# Tuning a minibinder against a plant protease's fibronectin type-III domain

The binder covers a stretch of β-sheet and its bordering loops on a fibronectin type-III domain-containing subtilisin-like protease from fabids. This surface mixes hydrophobic side chains with small polar ones and carries arginines along its edges. The 92-residue minibinder meets it mostly with strands of its own.

Target sequence: MLCSMNNTHFSIVPQHIEGSPKDLNYPSMAVRVEENRAFTVKFPRTVRNVGLAKSSYKSNITTGSQINVMVEPSILSFKSVDERQSFVVTVAGKGLPANSMVSSTLVWNDGTHSVRSPIVVYTIKPSN

Starting binder: ELDYDKLVIEVVDDDGNIILYLDPRSGIIVLVYDGNTYERPKKDVLVVKTEDYIIFLFTAVLNGEEYVVIVFVFLDEDGEPVALYIDLELLN

Predicted structure:
């Protein structure tokens, strides 16, 4: 069925995204890599607990076939609001074709809330 | 089950001004960001779509410098856009 509808019309105010007290940040983890070459990239991140004081988040990776993602540590535990914790995301792959983009998702979940962070790897050439 | 090549996405600020307009029927994607308007043919835009978000990636020139523009449109469980994030990366 051809969908010519504008039913995805919506109002998003980017400033209101940051006002969710129960969510972790939405860090962008994006990297340009050289086409057709193996890559390994690390994303060190520090996050601040804006949710419940005592909380523990377990990581889960939703991977596509072209990249491998690892997170260390795999669990973030907080004792208080505003406490900071750090982790490193490692993204590796064997090579992507030119002018392509692939994505994986890092999810931190505490049993009630999920924080989803896209991971993007792309090969794009500068315009002339 | 949506055909994302037929979706129209319109994002507005608090005052009702359009800050992002993506319409595959026109063959053009338009972004208004930081007082600038960027237009790209759909064919020059990379797209990844998942159940949780849609990512648009294209290049733009601002003040003589080329950037990669990455637009993240986050979706709720019904597939409705609920959040937007834009990342600008200098491309050399």

Every structure here, and every gain, loss or tie, is computed rather than measured. Each trial modifies the best design so far, called the reference. Substitutions are always in the binder, and target residues are marked as such.

## 1. L7I/R25K/E80I

All three sit in loops. L7 grazes target N7 and T8, while R25 and E80 have no steady partner. Under these substitutions, predicted affinity hardly moves. The pose shifts and binder I70 settles against target Y122, but none of the new side chains engages the target, which may explain the tie.

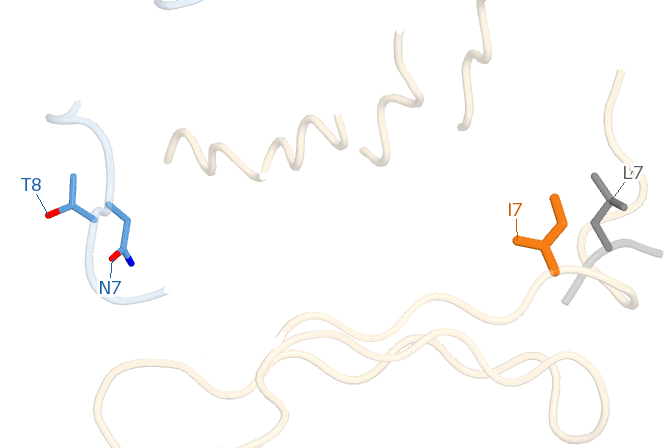
L7I near target N7 and T8, with the old side chain gray, the new one orange and target residues blue. Throughout, dashed lines are the polar contacts of just the one model drawn; the discussion ignores those that don't recur across predictions.

## 2. D52E/A83E

Loop residue D52 forms a salt bridge with target R116, and A83 in strand 8 rests on target I17. The variant's modelled grip neither tightens nor loosens. E52 keeps the bridge, suggesting that either acid can reach, and E83 lies against target Q15. New backbone hydrogen bonds elsewhere bring no clear benefit.

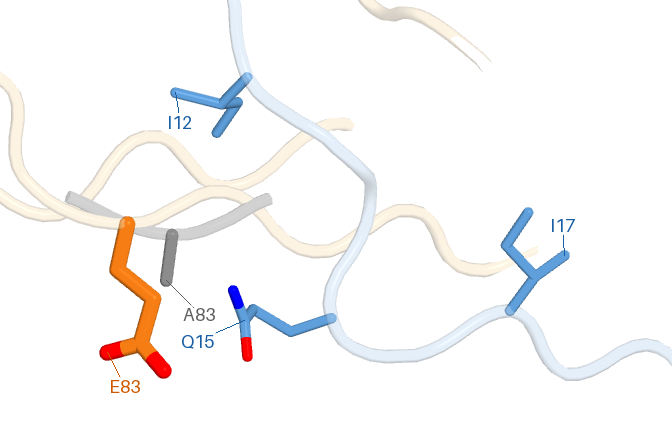
A83E with target I12, Q15 and I17.

## 3. E10H/P81W/A83F

E10 in strand 1 hydrogen-bonds to target H9, while P81 and A83 touch target F10 and I17. Predicted binding is essentially unaffected. In a shifted pose, H10 and W81 have no steady partner and F83 meets target P14. The original contacts here seem dispensable.

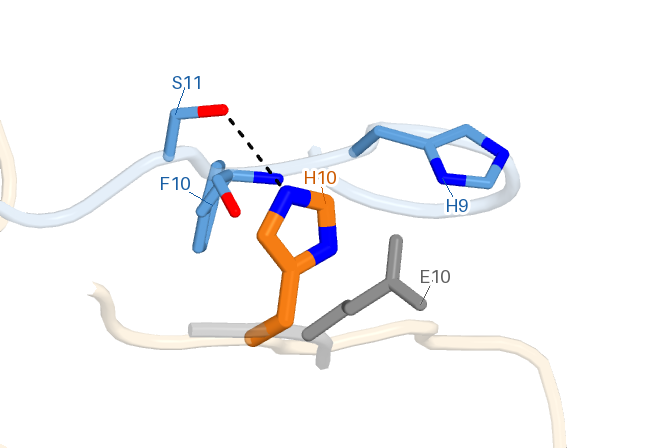
E10H beside target H9, F10 and S11.

## 4. L46V/Y53H

L46 in strand 5 lies against target N99, S100 and M101. Y53 in strand 6 packs on target T105 and P118 and hydrogen-bonds to S103, T105 and the S104 backbone. Predicted affinity falls steeply, and no reliable pose emerges. Both replacements are smaller and histidine is more polar, so lost hydrophobic packing is plausible, though neither can be blamed individually.

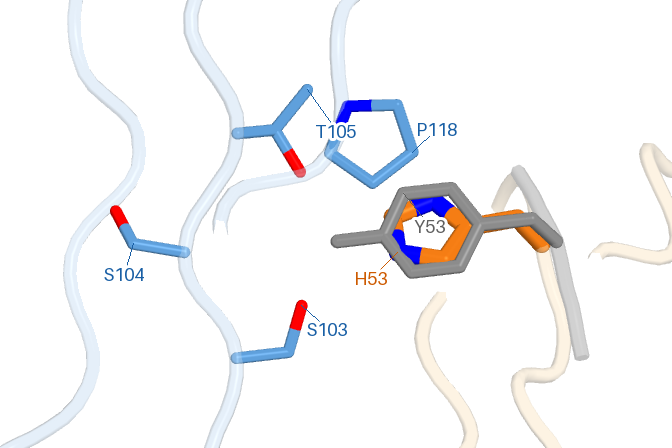
Y53H laid onto the earlier design's pose, with target S103, S104, T105 and P118.

## 5. K6S/P81F

K6 has no lasting contact, and P81 rests on target F10. The computed grip stays about the same. The pose shifts, and neither new residue finds a partner. Like tryptophan before it, phenylalanine at 81 appears to have nothing to settle against.

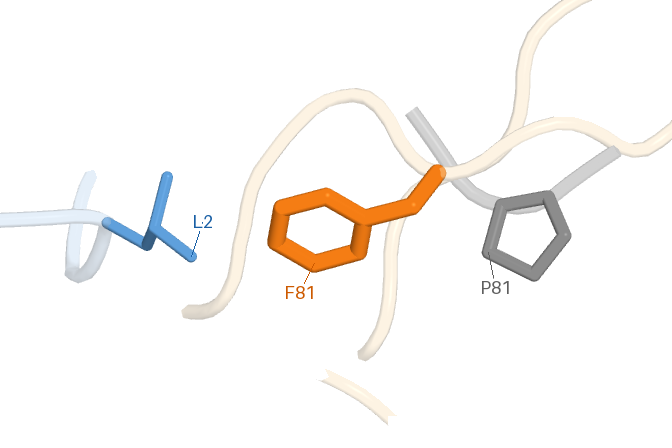
P81F near target L2, with the old binder laid onto the new pose.

## 6. D14A/E66Q/P81Y

D14 has no steady partner, P81 touches target F10, and E66 in strand 7 packs on target P126 and S127, hydrogen-bonding to the latter. Modelled binding is little changed. A14 and Y81 stay unengaged, while Q66 keeps the glutamate's contacts. An amide can also accept hydrogen bonds, so the charge looks optional.

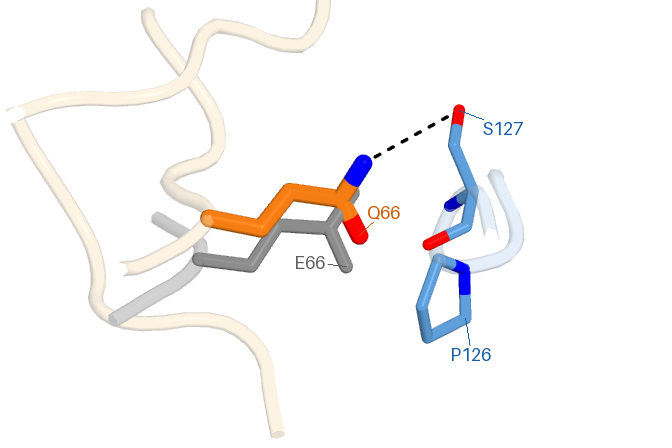
E66Q against target P126 and S127.

## 7. V68I/D87S

V68 in strand 7 leans on target Y122, and D87 in strand 8 hydrogen-bonds to target S28. Predicted affinity holds level. I68 still meets the tyrosine, while S87 loses the hydrogen bond. There seems to be room for an extra carbon at 68, and little need for the bond from 87.

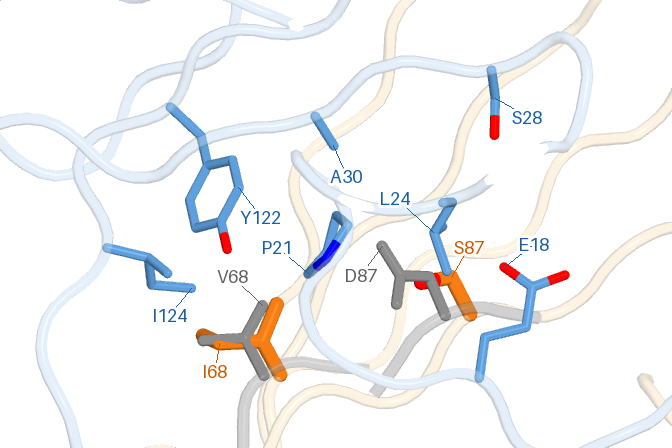
V68I and D87S among target E18, P21, L24, S28, A30, Y122 and I124.

## 8. V68I/I70V/L91S

V68 touches target Y122, I70 brushes target A30 and Y122, and L91, near the binder's end, packs on target R32 and P126. The modelled grip loosens sharply, leaving the binder's placement uncertain. Since V68I was tolerated in trial 7, suspicion falls on I70V, L91S or the combination. Both remove hydrophobic bulk from this side of the sheet.

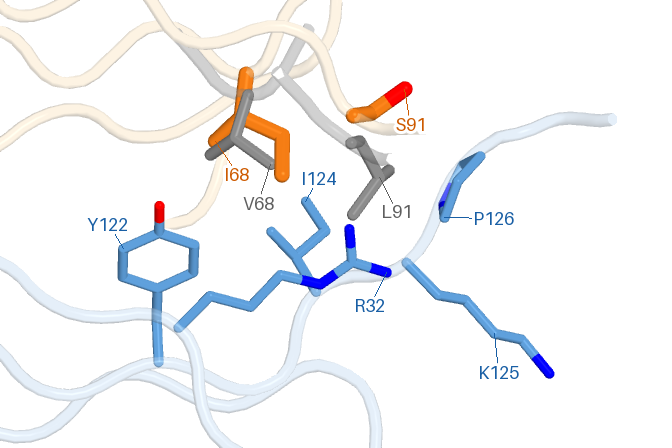
L91S and V68I with target R32, Y122, I124, K125 and P126.

## 9. E10R/E66R/D87S

These three acids hydrogen-bond to target H9, S127 and S28, respectively. Predicted binding is much as before. R10 and S87 make no steady contact, and R66 bonds to the backbone of target N128 instead. This end of the target apparently accommodates long polar side chains of either charge.

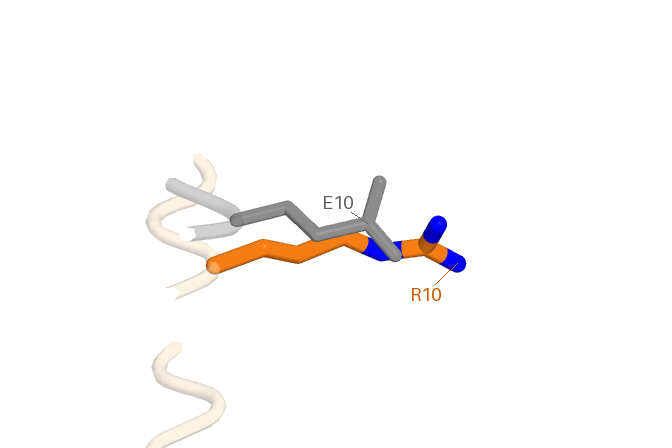
E10R with the old binder laid onto the new pose and no target residue close enough to draw.

## 10. I55Y/Y85F

I55 in strand 6 packs on target M101, while Y85 in strand 8 only skims target S28. Computed affinity drops heavily, with no trustworthy pose. Tyrosine may be too bulky beside the methionine, or the hydroxyl at 85 may matter. This pair cannot separate the two explanations.

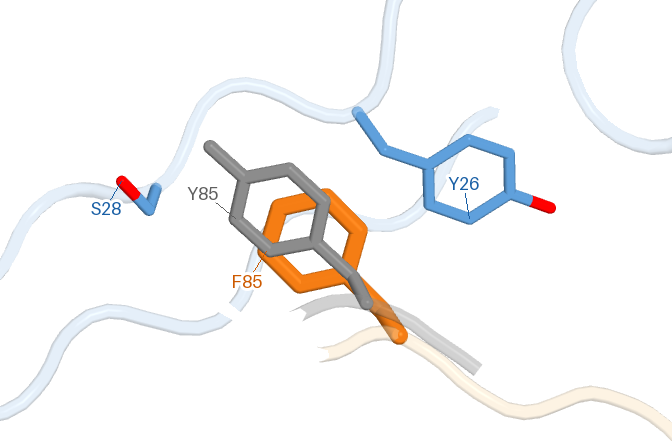
Y85F laid onto the earlier design's pose, near target Y26 and S28.

## 11. L2V/I9L/V12R

L2 has no steady partner. In strand 1, I9 packs on target F10 and V12 grazes target I12 and V13. The predicted grip tightens, and this variant becomes the reference. None of the new residues holds a contact. As the pose shifts, binder I70 meets target Y122, but that also happened without benefit in trial 1, so the contacts leave this gain unexplained.

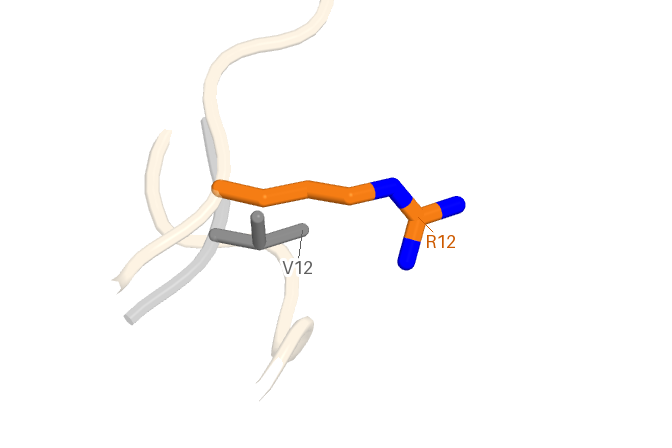
V12R with the old binder laid onto the new pose and no target residue within drawing range.

## 12. Y53F/T59K

Y53 packs on target T105 and P118 and hydrogen-bonds to target residues 103–105. T59, further along strand 6, touches target I124. Modelled binding is enhanced, and both substitutions are carried forward.

F53 keeps the packing without the hydrogen bonds, suggesting that the ring is what counts. K59 lies along target I124 and hydrogen-bonds to S127 and the K125 backbone, a good use of lysine's greasy stem and polar tip. Binder D52 and L75 also gain backbone hydrogen bonds to target R116. Either substitution could drive the gain.

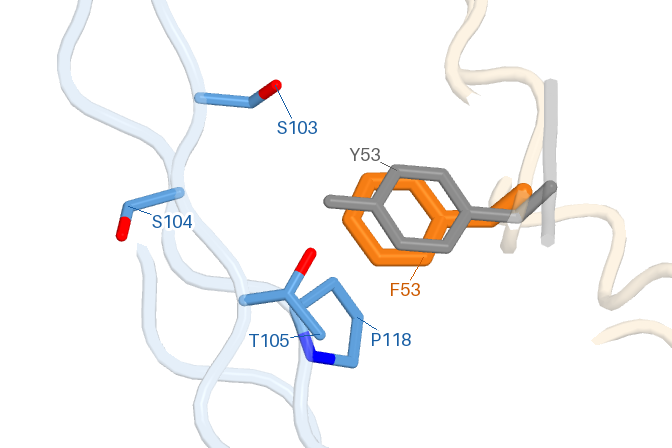
Y53F with target S103, S104, T105 and P118.

## 13. E66D/V82Y

E66 hydrogen-bonds to target S127, and V82 in strand 8 lightly touches target S4 and R116. Predicted affinity falls a long way. The shorter D66 scarcely reaches target P126 and S127. Y82 packs on target M5 and R116 and hydrogen-bonds to the arginine, while binder D52 loses its backbone bond there. Short reach at 66, crowding around the arginine, or both may be responsible.

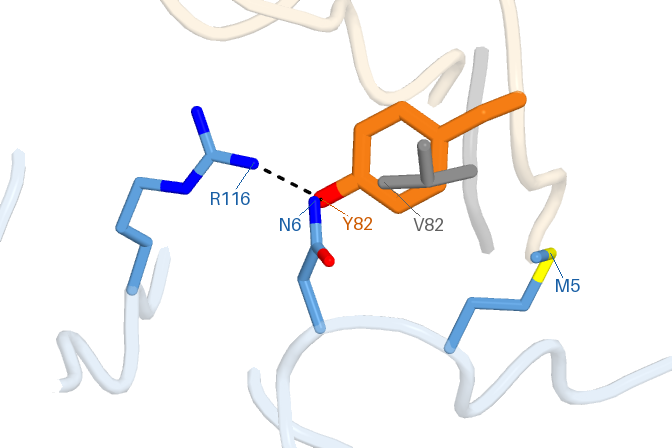
V82Y beside target M5, N6 and R116.

## 14. L46S/Y85F

L46 covers target N99, S100, M101 and I124, and Y85 now rests on target S28. The computed grip loosens greatly. S46 retains only target M101, and binder I55 and L57 lose their packing on target M101 and I124, respectively. F85 spreads across target L2, Y26, P27 and S28.

Serine probably leaves the hydrophobic patch poorly covered, echoing the smaller valine in trial 4. However, Y85F also accompanied the loss in trial 10, so it remains a suspect.

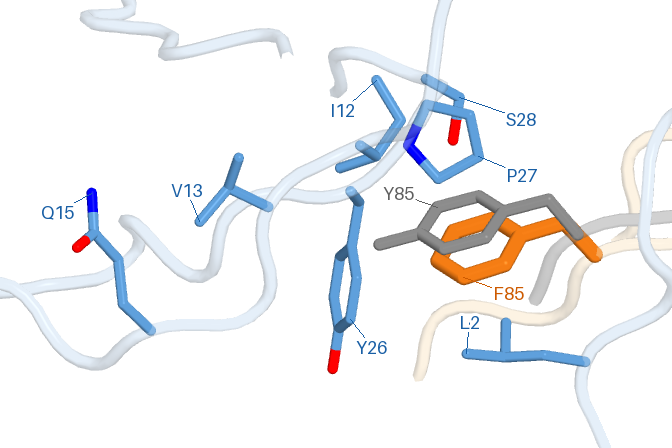
Y85F among target L2, I12, V13, Q15, Y26, P27 and S28.

## 15. F74D/N92F

F74 in strand 7 packs on target R116 and P118, and terminal N92 brushes target R32 and P126. Predicted binding is largely unaffected. D74 forms a salt bridge with target R116, and F92 makes a backbone hydrogen bond to target R32. These may offset the lost aromatic packing and binder L75's lost bond to target R116.

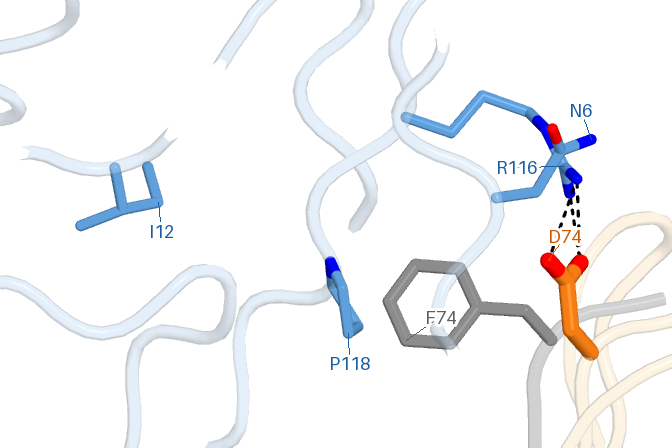
F74D with target N6, I12, R116 and P118.

## 16. V8E/E89Q

Loop residue V8 has no lasting contact, and E89 in strand 8 just reaches target A30 and Y122. Modelled affinity moves upward, making this the new reference. E8 stays unengaged, but Q89 packs on both target residues and hydrogen-bonds to Y122 and the A30 backbone. A neutral amide can donate hydrogen bonds and is easier to bury than a carboxylate. That makes E89Q the likelier contributor, though it is not tested alone.

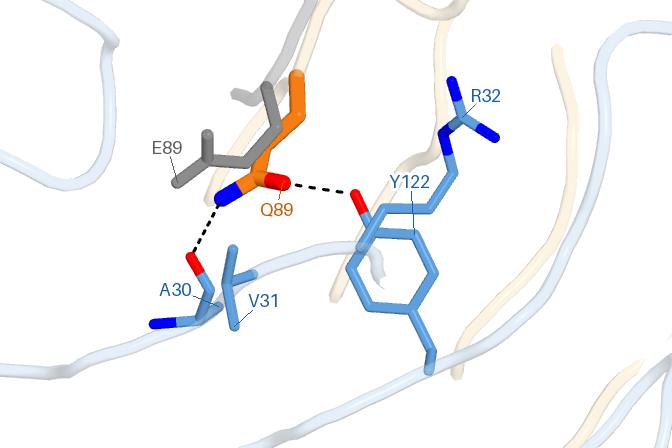
E89Q with target A30, V31, R32 and Y122.

## 17. I55V/V68A

I55 packs on target M101 and V120, and V68 on target Y122. The predicted grip neither tightens nor loosens appreciably, so the reference stands. Both smaller residues keep their partners in a shifted pose, which suggests that modest trimming is tolerated here.

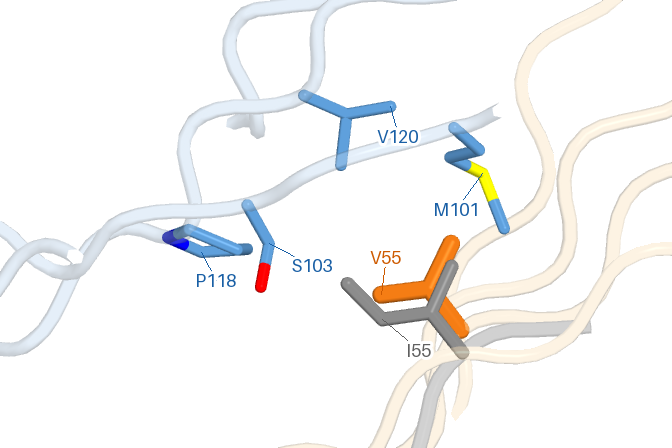
I55V with target M101, S103, P118 and V120.

## The best design

The trial 16 variant is the overall best, carrying L2V/V8E/I9L/V12R/Y53F/T59K/E89Q. It is predicted to bind far better than the start, with a confidently modelled interface.

Final binder: EVDYDKLELEVRDDDGNIILYLDPRSGIIVLVYDGNTYERPKKDVLVVKTEDFIIFLFKAVLNGEEYVVIVFVFLDEDGEPVALYIDLQLLN

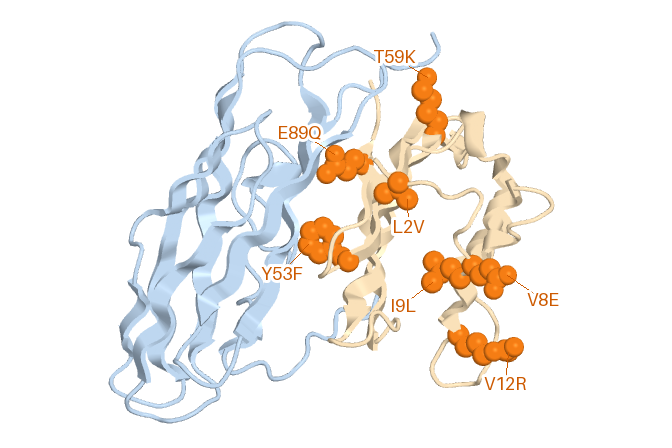
The final complex, with the target pale blue, the binder pale orange and side chains that differ from the start as orange spheres.

## What this target wants

The predictions favor hydrophobic cover over target M101, P118, V120, Y122 and I124. Binder L46, V48, I55, L57, V68, I70 and F72 supply it, with F53 over target T105 and P118 and L91 beside target R32 and P126. Position 53 does well without a hydroxyl, and 55 and 68 accept somewhat smaller aliphatic residues.

Around that core, the models favor polar side chains with enough reach: an acid at 52 for target R116, lysine at 59 and a long polar residue at 66 for the loop around target S127, and glutamine at 89 for target A30 and Y122. Aromatics at 81 offer no evident gain.

Avoid shrinking L46 or removing Y85's hydroxyl, each of which appears in separate large predicted losses. Treat Y53H, I55Y, E66D, I70V, V82Y and L91S with caution too. All of these were tried alongside other substitutions, so their individual costs remain uncertain.